The target is prefoldin subunit beta from a Candidatus Aenigmatarchaeota archaeon.

Here is its sequence: MAEIPPQAQQMIVALQNAQQQLQAFAMQKQAFVLQRHETERAIDELERTGEKDDVYRVSGPIMIRSTKQKLLEDLKARIEKMDASVKRITEMEKKTAERAQETQVKLERLFSQPQAKGAAG

And here is the minibinder we start from: GRLTVTIEDGVAIVRYDPDAPDEPRSETVSKRPGRVTIDVDLPDIGSDEELRRIAAETLERALEVLAQ

Backbone model:
């Protein structure tokens, strides 16, 4: 078995870090998907309210009476923020995956080139 | 009547159905991740002020349940 050059060891560590990042991104996106579903349920419930129903904004232990229109605007704005966050995470995933692929190709090239250790150096 | 309090995603909705069947006063709590509903059977409410007080107490309890 050929000895692992220091340059290859650094690439292996970078690939491991990229995999951890991609897992973290996937978890973050799933959290936003779940939050988005909850917000959509709240919008559905709120849209079904009538004139006799009282609605409140809840922030921790504080409840402030509000209106259906204001709460709907706030919830829809929250969905837009969540969608923007998912878009940013997806862009970071793409960049991380592209860099990891480039590193993988370089790593495969190093193991197929017996003289890469000293000559590329 | 029946008082229903629902809290989901930072929004609380309080509704009272005065036409709900008479039932002994009782409280039913339903909890899902991120959502709490408390239904309260309220026979014979004496005033709007009493109803508002009970609604405020029920909202507070719903917040406590949601936080658990």
């Amino acid at each position: 078995m050929a000895e692992i050059p220091p340059q290859a060891q650094q690439m292996i560590v970078a690939l491991q870090n990229a995999q951890q990042q991609l897992q973290a991104f996937a978890m973050q996106k799933q959290a936003f998907v779940l939050q988005r579903h909850e917000t959509e349920r709240a919008i559905d419930e709120l849209e079904r309210t009538g004139e006799k129903d009282d609605v409140y904004r809840v922030s921790g232990p504080i409840m402030i009476r509000s209106t259906k229109q204001k709460l709907l605007e706030d919830l829809k704005a929250r969905i837009e923020k969540m969608d923007a966050s998912v878009k940013r995470i997806t862009e970071m995933e793409k960049k991380t995956a592209e860099r990891a692929q480039e590193t993988q190709v370089k790593l495969e090239r190093l193991f197929s080139q017996p003289q890469a250790k000293g000559a590329a150096g | 009547g029946r008082l229903t309090v629902t809290i989901e995603d930072g929004v609380a909705i309080v509704r009272y159905d005065p036409d709900a069947p008479d039932e002994p006063r009782s409280e039913t709590v339903s909890k899902r991740p991120g959502r709490v509903t408390i239904d309260v059977d309220l026979p014979d409410i004496g005033s709007d002020e009493e109803l508002r007080r009970i609604a405020a107490e029920t909202l507070e309890r719903a917040l406590e349940v949601l936080a658990q």

Every structure and every effect on binding we discuss comes from computer prediction, so take them as presumably reasonable guesses rather than measurements.

## Step 1: Leucine at 12

We begin with leucine in place of Ala12, on the binder's second strand. The alanine pairs its backbone with the target's Tyr56 and rests against that residue.

Toward this target, the mutation is predicted to be strongly unfavorable. The variant has no convincing bound structure, so we have no new contacts to inspect. Paired strands hold their side chains at a fixed distance, and there may be too little room for leucine. The starting design remains our incumbent, the best so far.

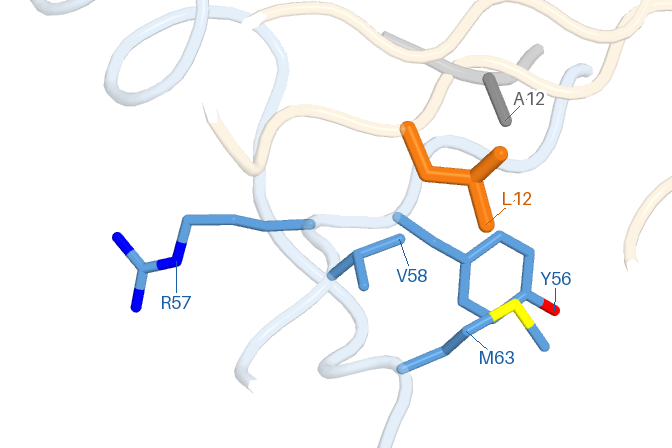
Leucine in place of Ala12 near the target's Tyr56, Val58 and Met63, with the old side chain in gray, the new one in orange and target residues in blue. Dashes in these pictures mark polar contacts in a single prediction; the text goes by what most predictions agree on, which may be fewer bonds.

## Step 2: Tyrosine at 60

Now to the binder's helix, with tyrosine in place of Glu60. The glutamate has no consistent contact with the target.

The tyrosine variant comes out with no gain and no loss in predicted binding. The ring only grazes the target's Pro61 and Met63, probably burying too little surface to matter. We stay with the incumbent.

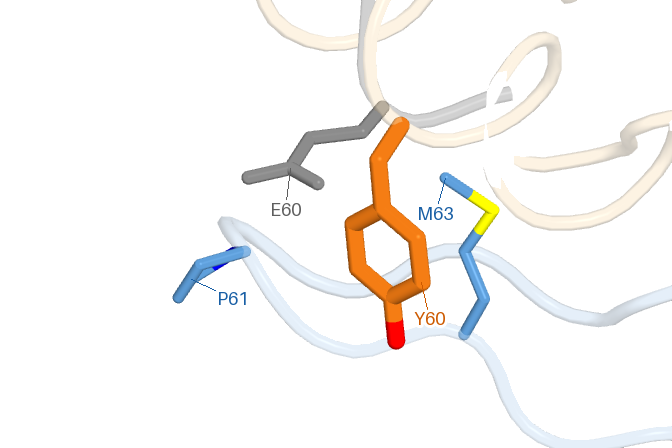
Tyrosine in place of Glu60, with the target's Pro61 and Met63.

## Step 3: Phenylalanine at 14

Back on the second strand, consider phenylalanine in place of Val14. This valine shares backbone hydrogen bonding with the target's Asp54 and leans on Tyr56.

On the matter of this mutation, predicted binding suffers badly, and no reliable complex emerges. Valine is compact and well suited to strands. A bulky ring may crowd the target's Tyr56 and keep the backbones apart. Valine stays.

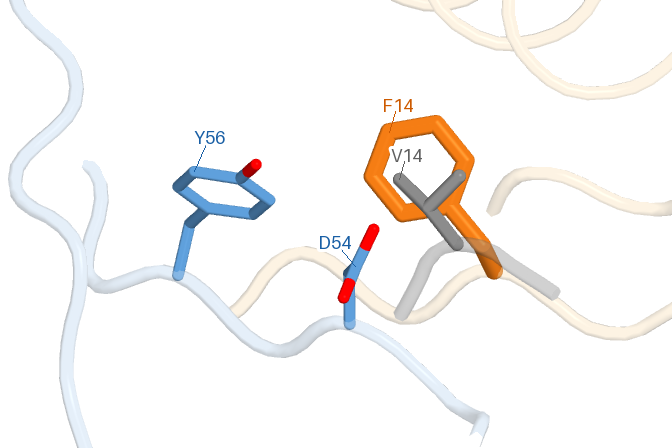
Phenylalanine in place of Val14, beside the target's Asp54 and Tyr56.

## Step 4: Valine at 9

Next is valine in place of Asp9, in the loop between the binder's first two strands. The aspartate sits against the target's Thr39 and hydrogen bonds to both its side chain and its backbone. It also holds the target's Arg78 through a salt bridge and a hydrogen bond from its own backbone.

With valine, this binder is expected to grip the target far more weakly, and its placement becomes uncertain. Valine cannot make those polar side-chain contacts, but shape may be the real trouble: a side chain that branches right beside the backbone often sits poorly in a tight turn. We set it aside.

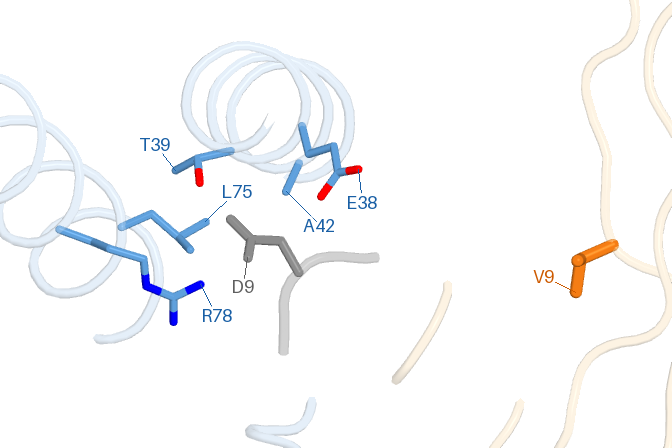
Valine in place of Asp9, laid onto the earlier design's pose, near the target's Thr39, Ala42 and Arg78.

## Step 5: Aspartate at 60

Take aspartate in place of Glu60, the helix residue that has no steady partner on the target.

As far as predicted binding goes, the mutation is neutral. The shorter acid just brushes the target's Met63. Since tyrosine makes no real difference either, this position seems to lie at the fringe of the interface. The incumbent stands.

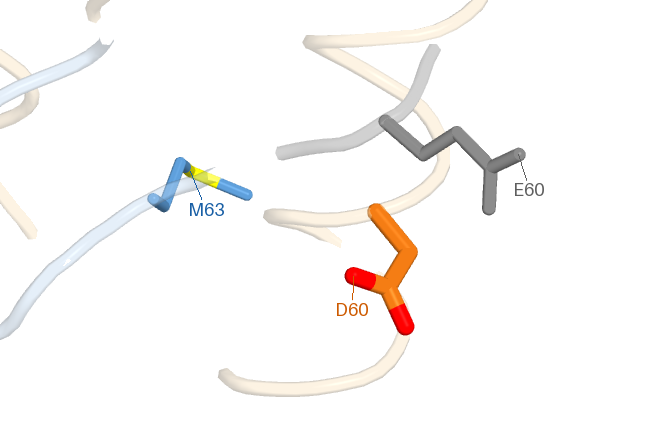
Aspartate in place of Glu60, with the target's Met63.

## Step 6: Aspartate at 33

Here we have aspartate in place of Pro33, in a binder loop where the proline makes only glancing contact with the target's Glu38.

For the modelled interaction, this is favorable. The aspartate itself only skims the target's Glu38 and Arg41, but the binder's Arg32 no longer sits close to Arg41, so a pairing of like charges disappears. Plausibly, a more flexible, more negative loop suits this positive spot. The variant becomes the incumbent, and we carry Asp33 forward.

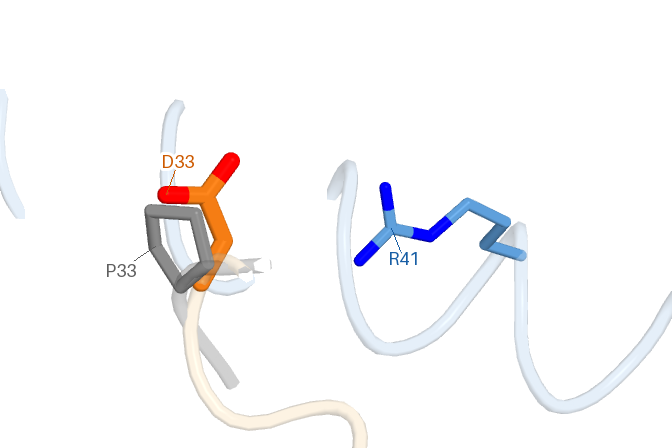
Aspartate in place of Pro33, with the target's Arg41.

## Step 7: Tryptophan at 63

On the helix, we try tryptophan in place of Leu63. The binder's leucine lies against the target's Met63, which happens to share its number.

The tryptophan variant is one to drop, as it is predicted to bind worse. Yet it touches more, spreading over the target's Gly60, Pro61, Ile62 and Met63 and hydrogen bonding to the backbone of Gly60. Those contacts do not explain the loss, although fitting so large a ring might carry a cost.

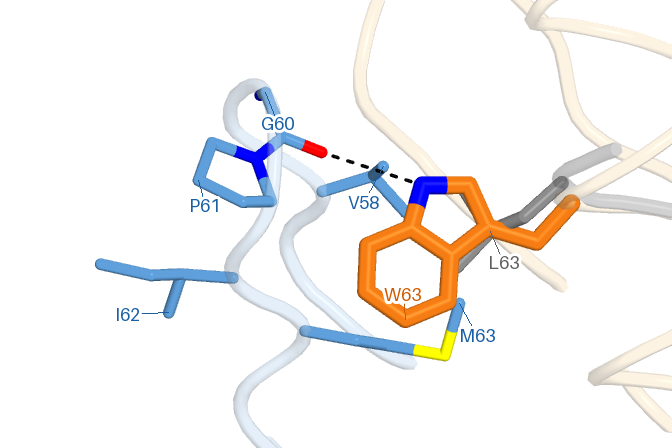
Tryptophan in place of Leu63, with the target's Gly60, Pro61, Ile62 and Met63.

## Step 8: Methionine at 15

Now methionine in place of Arg15, further along the second strand. The arginine lies against the target's Asp53 and forms a salt bridge with it.

When it comes to this mutation, computed binding suffers severely, leaving no trustworthy bound arrangement. Methionine offers length without charge. The likely lesson is that this acidic part of the target needs a positive partner, and we keep arginine.

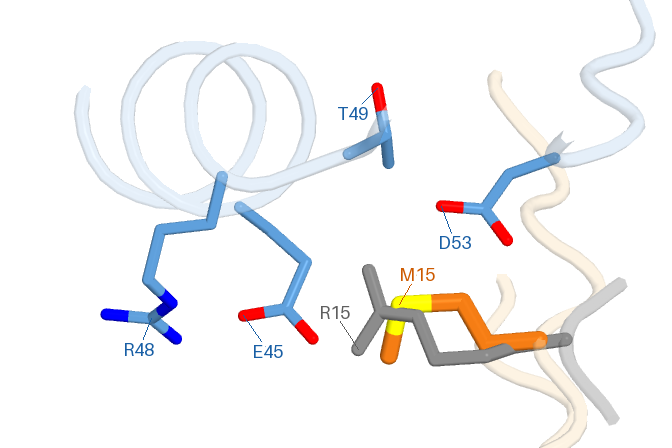
Methionine in place of Arg15, near the target's Glu45, Thr49 and Asp53.

## Step 9: Phenylalanine at 11

We turn to phenylalanine in place of Val11. From the second strand, the valine nestles against Leu71 and Leu75 on a target helix.

With phenylalanine, the binder is predicted to hold the target less well. The ring keeps both leucines and reaches the target's Ala42, but the binder's Asp9 loses its packing on Thr39, and its Ala12 no longer rests on Tyr56. The extra bulk seems to nudge the neighbors out of position. The incumbent is unchanged.

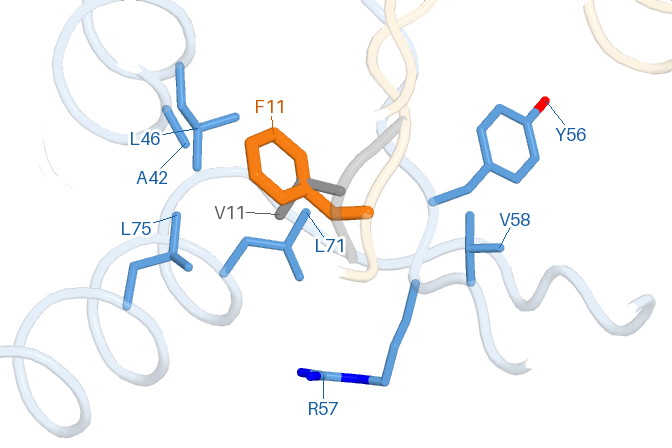
Phenylalanine in place of Val11, with the target's Ala42, Tyr56, Leu71 and Leu75.

## Step 10: Asparagine at 11

At the same site, consider asparagine in place of Val11, whose partners are the target's Leu71 and Leu75.

As far as binding goes, asparagine is predicted to be highly detrimental, with no dependable docking. Its size is close to valine's, so polarity is the likely problem: an amide gives up its water and finds no hydrogen bonds among leucine side chains. We leave it behind.

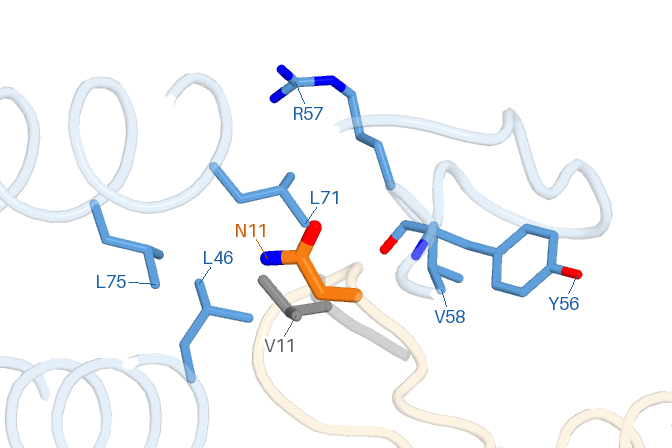
Asparagine in place of Val11, overlaid on the earlier design's pose, near the target's Leu46, Leu71 and Leu75.

## Step 11: Tryptophan at 11

Then there is tryptophan in place of Val11, facing that same pair of target leucines.

The predicted effect on the interaction is unfavorable. Tryptophan touches both leucines plus the target's Arg57 and Asp74, and the binder's Ile7 now meets Val58. However, the binder's Asp9 loses its packing and side-chain hydrogen bond with Thr39, along with its backbone bond to Arg78. As with phenylalanine, a large ring appears to unsettle the adjoining loop. Valine remains.

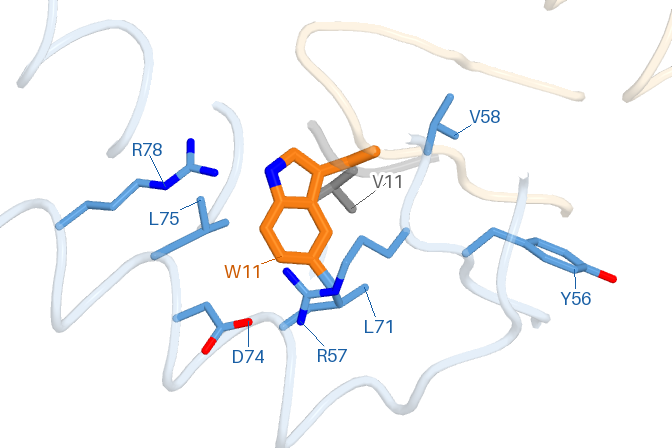
Tryptophan in place of Val11, with the target's Arg57, Leu71, Asp74 and Leu75.

## Step 12: Methionine at 12

One residue along, we put methionine in place of Ala12, which pairs with the target's Tyr56 backbone and lies against that residue.

The methionine variant is a drop: predicted binding is much worse, and no credible complex forms. Even a flexible side chain fares as leucine does, which suggests that the limit here is volume.

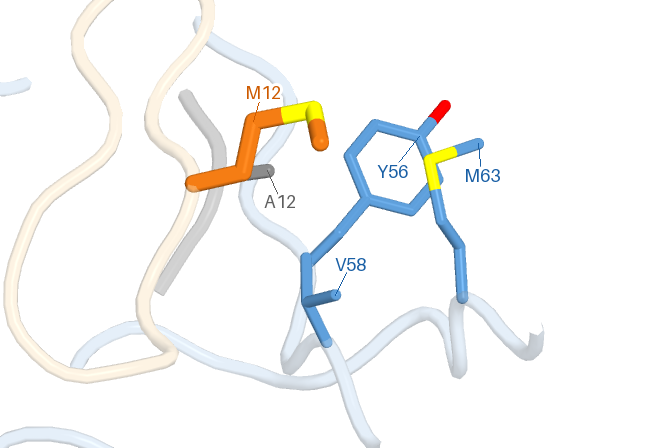
Methionine in place of Ala12, near the target's Tyr56, Val58 and Met63.

## Step 13: Isoleucine at 59

Over on the helix, take isoleucine in place of Leu59. The leucine sits against the target's Tyr56 and Met63.

On the matter of isoleucine, modelled binding suffers. It touches the same target residues, so the contacts offer no explanation. Perhaps branching close to the backbone fits this helical site less comfortably. We keep the incumbent.

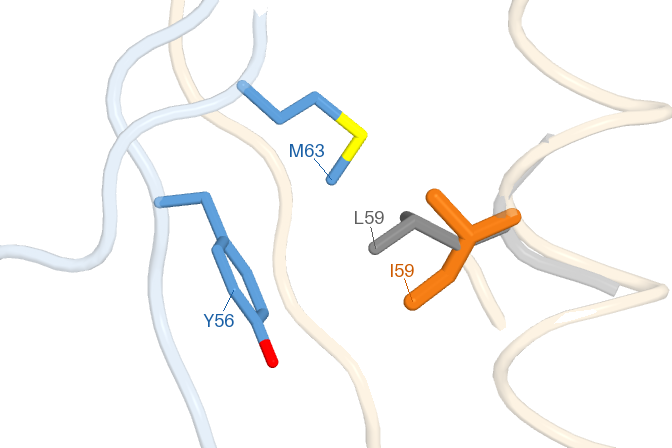
Isoleucine in place of Leu59, with the target's Tyr56 and Met63.

## Step 14: Arginine at 59

Now arginine in place of Leu59, again opposite the target's Tyr56 and Met63.

With arginine, this binder is expected to grip the target better. The side chain preserves both packing contacts and adds a hydrogen bond to Tyr56, while the binder's Leu63 gains contact with the target's Pro61 and Ile62. Arginine's flexible stem can probably do leucine's job while its polar tip engages the tyrosine. This is the new incumbent, carrying Asp33 and Arg59.

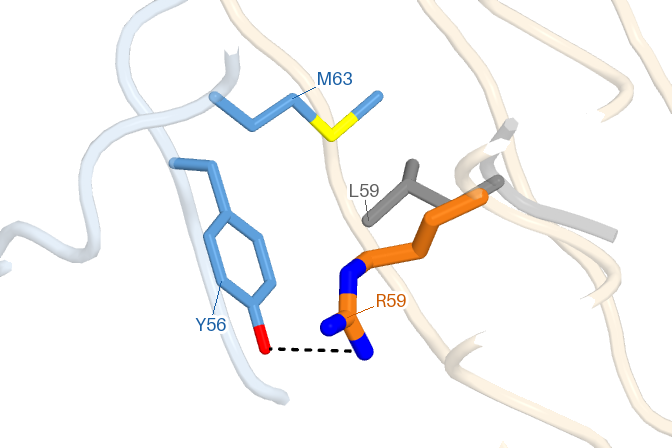
Arginine in place of Leu59, with the target's Tyr56 and Met63.

## Step 15: Alanine at 9

We return to the loop, with alanine in place of Asp9. In the incumbent, the aspartate packs and hydrogen bonds with the target's Thr39, and holds Arg78 by a salt bridge and a backbone hydrogen bond.

As far as predicted binding goes, alanine is beneficial. Of those contacts, only the backbone bond to Arg78 survives. Elsewhere, the backbone of the binder's Asp33 gains a hydrogen bond to the target's Arg41, and the binder's Arg35 loses its salt bridge with Glu45.

So the aspartate's charge is dispensable here. Recalling valine, we can infer that this turn prefers a small, unbranched residue, though the contacts alone do not account for the gain. Ala9 joins the incumbent.

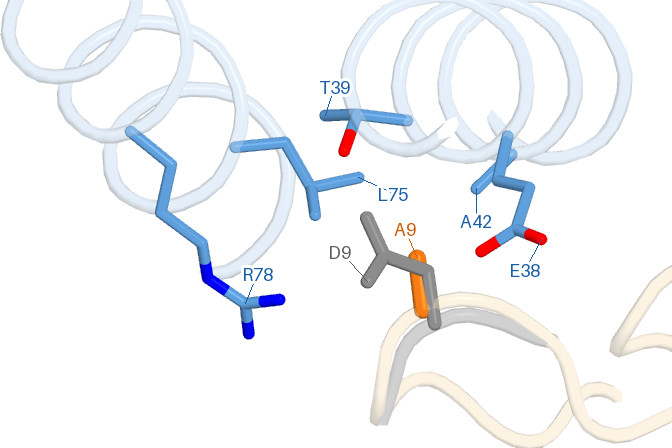
Alanine in place of Asp9, near the target's Thr39, Ala42 and Arg78.

## Step 16: Tyrosine at 13

Consider tyrosine in place of Ile13, in the middle of the second strand. The isoleucine fits among the target's Glu45, Leu46, Thr49 and Val55.

Against this target, tyrosine is predicted to be unfavorable. It keeps Glu45 and Thr49 but loses the hydrophobic Leu46 and Val55. The binder's Arg15 picks up a hydrogen bond to the backbone of Glu45, apparently too little to compensate. The flat ring probably cannot fill the hollow as isoleucine does, and we pass on it.

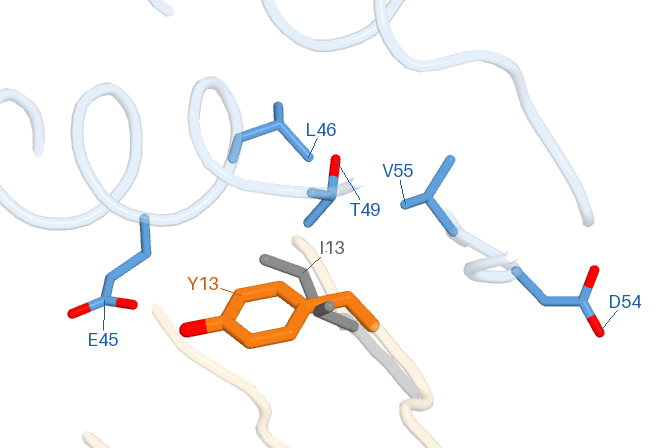
Tyrosine in place of Ile13, with the target's Glu45, Leu46, Thr49 and Val55.

## Step 17: Serine at 12

Here is serine in place of Ala12. The alanine still pairs with the backbone of the target's Tyr56, and now rests on the target's Met63.

The serine variant brings neither gain nor loss in computed binding. Both contacts persist, which fits the idea that small size matters most at this position. The incumbent keeps its alanine.

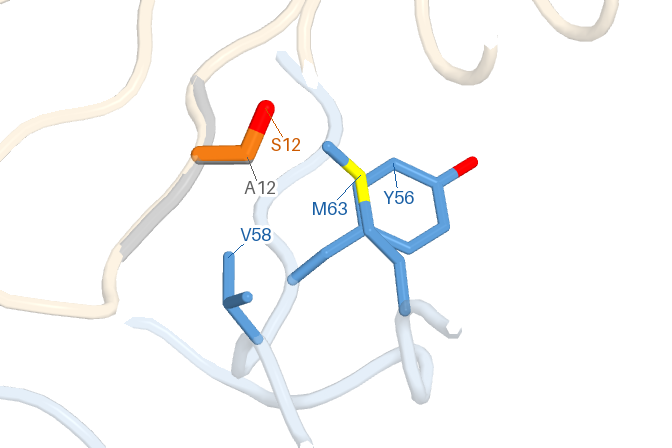
Serine in place of Ala12, with the target's Tyr56, Val58 and Met63.

## Step 18: Glutamate at 33

Now glutamate in place of Asp33, the loop residue whose backbone hydrogen bonds to the target's Arg41.

As for this mutation, predicted binding is essentially unaffected. Glutamate retains that bond and adds a salt bridge to Arg41. The binder's Ala12 regains contact with Tyr56 and its Arg15 bonds to the backbone of Glu45, while its Leu63 loses Ile62. These shifts may offset one another, and an exposed salt bridge is often worth little. Aspartate stays.

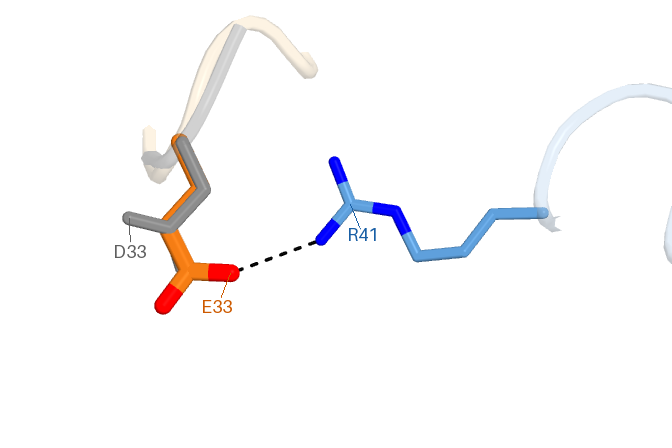
Glutamate in place of Asp33, with the target's Arg41.

## What the predictions favor

The best design carries alanine in place of Asp9, aspartate in place of Pro33 and arginine in place of Leu59. It has a confidently modelled interface and is predicted to bind far better than the starting design.

Its sequence is: GRLTVTIEAGVAIVRYDPDAPDEPRSETVSKRDGRVTIDVDLPDIGSDEELRRIAAETRERALEVLAQ

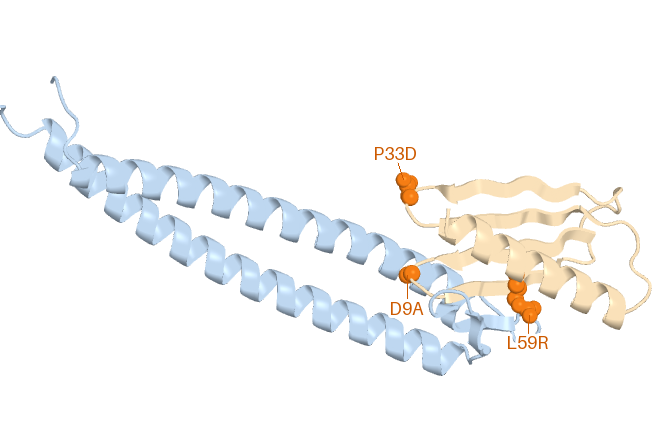
The final complex, with the target in pale blue, the binder in pale orange and the side chains that differ from the start as orange spheres.

At heart, the predictions favor a binder that extends the target's sheet, with the backbones of its Gly10, Ala12 and Val14 pairing with the target's Val58, Tyr56 and Asp54. Along that strand, binder position 12 wants a very small side chain, alanine or serine. Positions 11, 13 and 14 suit compact, branched hydrophobic residues: valine against the target's Leu71 and Leu75, isoleucine against Leu46 and Val55, and valine against Tyr56. Position 15 calls for a positive charge, and its arginine ends up bridging to the target's Glu45 while lying against Asp53.

Around the strand, the models prefer alanine at binder position 9, with its backbone bonded to the target's Arg78, and either acid at 33, near Arg41. On the helix, they favor arginine at 59 and leucine at 63 to cover the target's Tyr56 and Met63, while position 60 tolerates both substitutions tried.

What they warn against is aromatic bulk at 11, 13, 14 or 63, longer side chains at 12, a polar residue at 11, loss of charge at 15, and branching beside the backbone at 9 or 59. On this target, a side chain that touches more is often predicted to do worse than one that leaves the strand pairing and its neighbors undisturbed.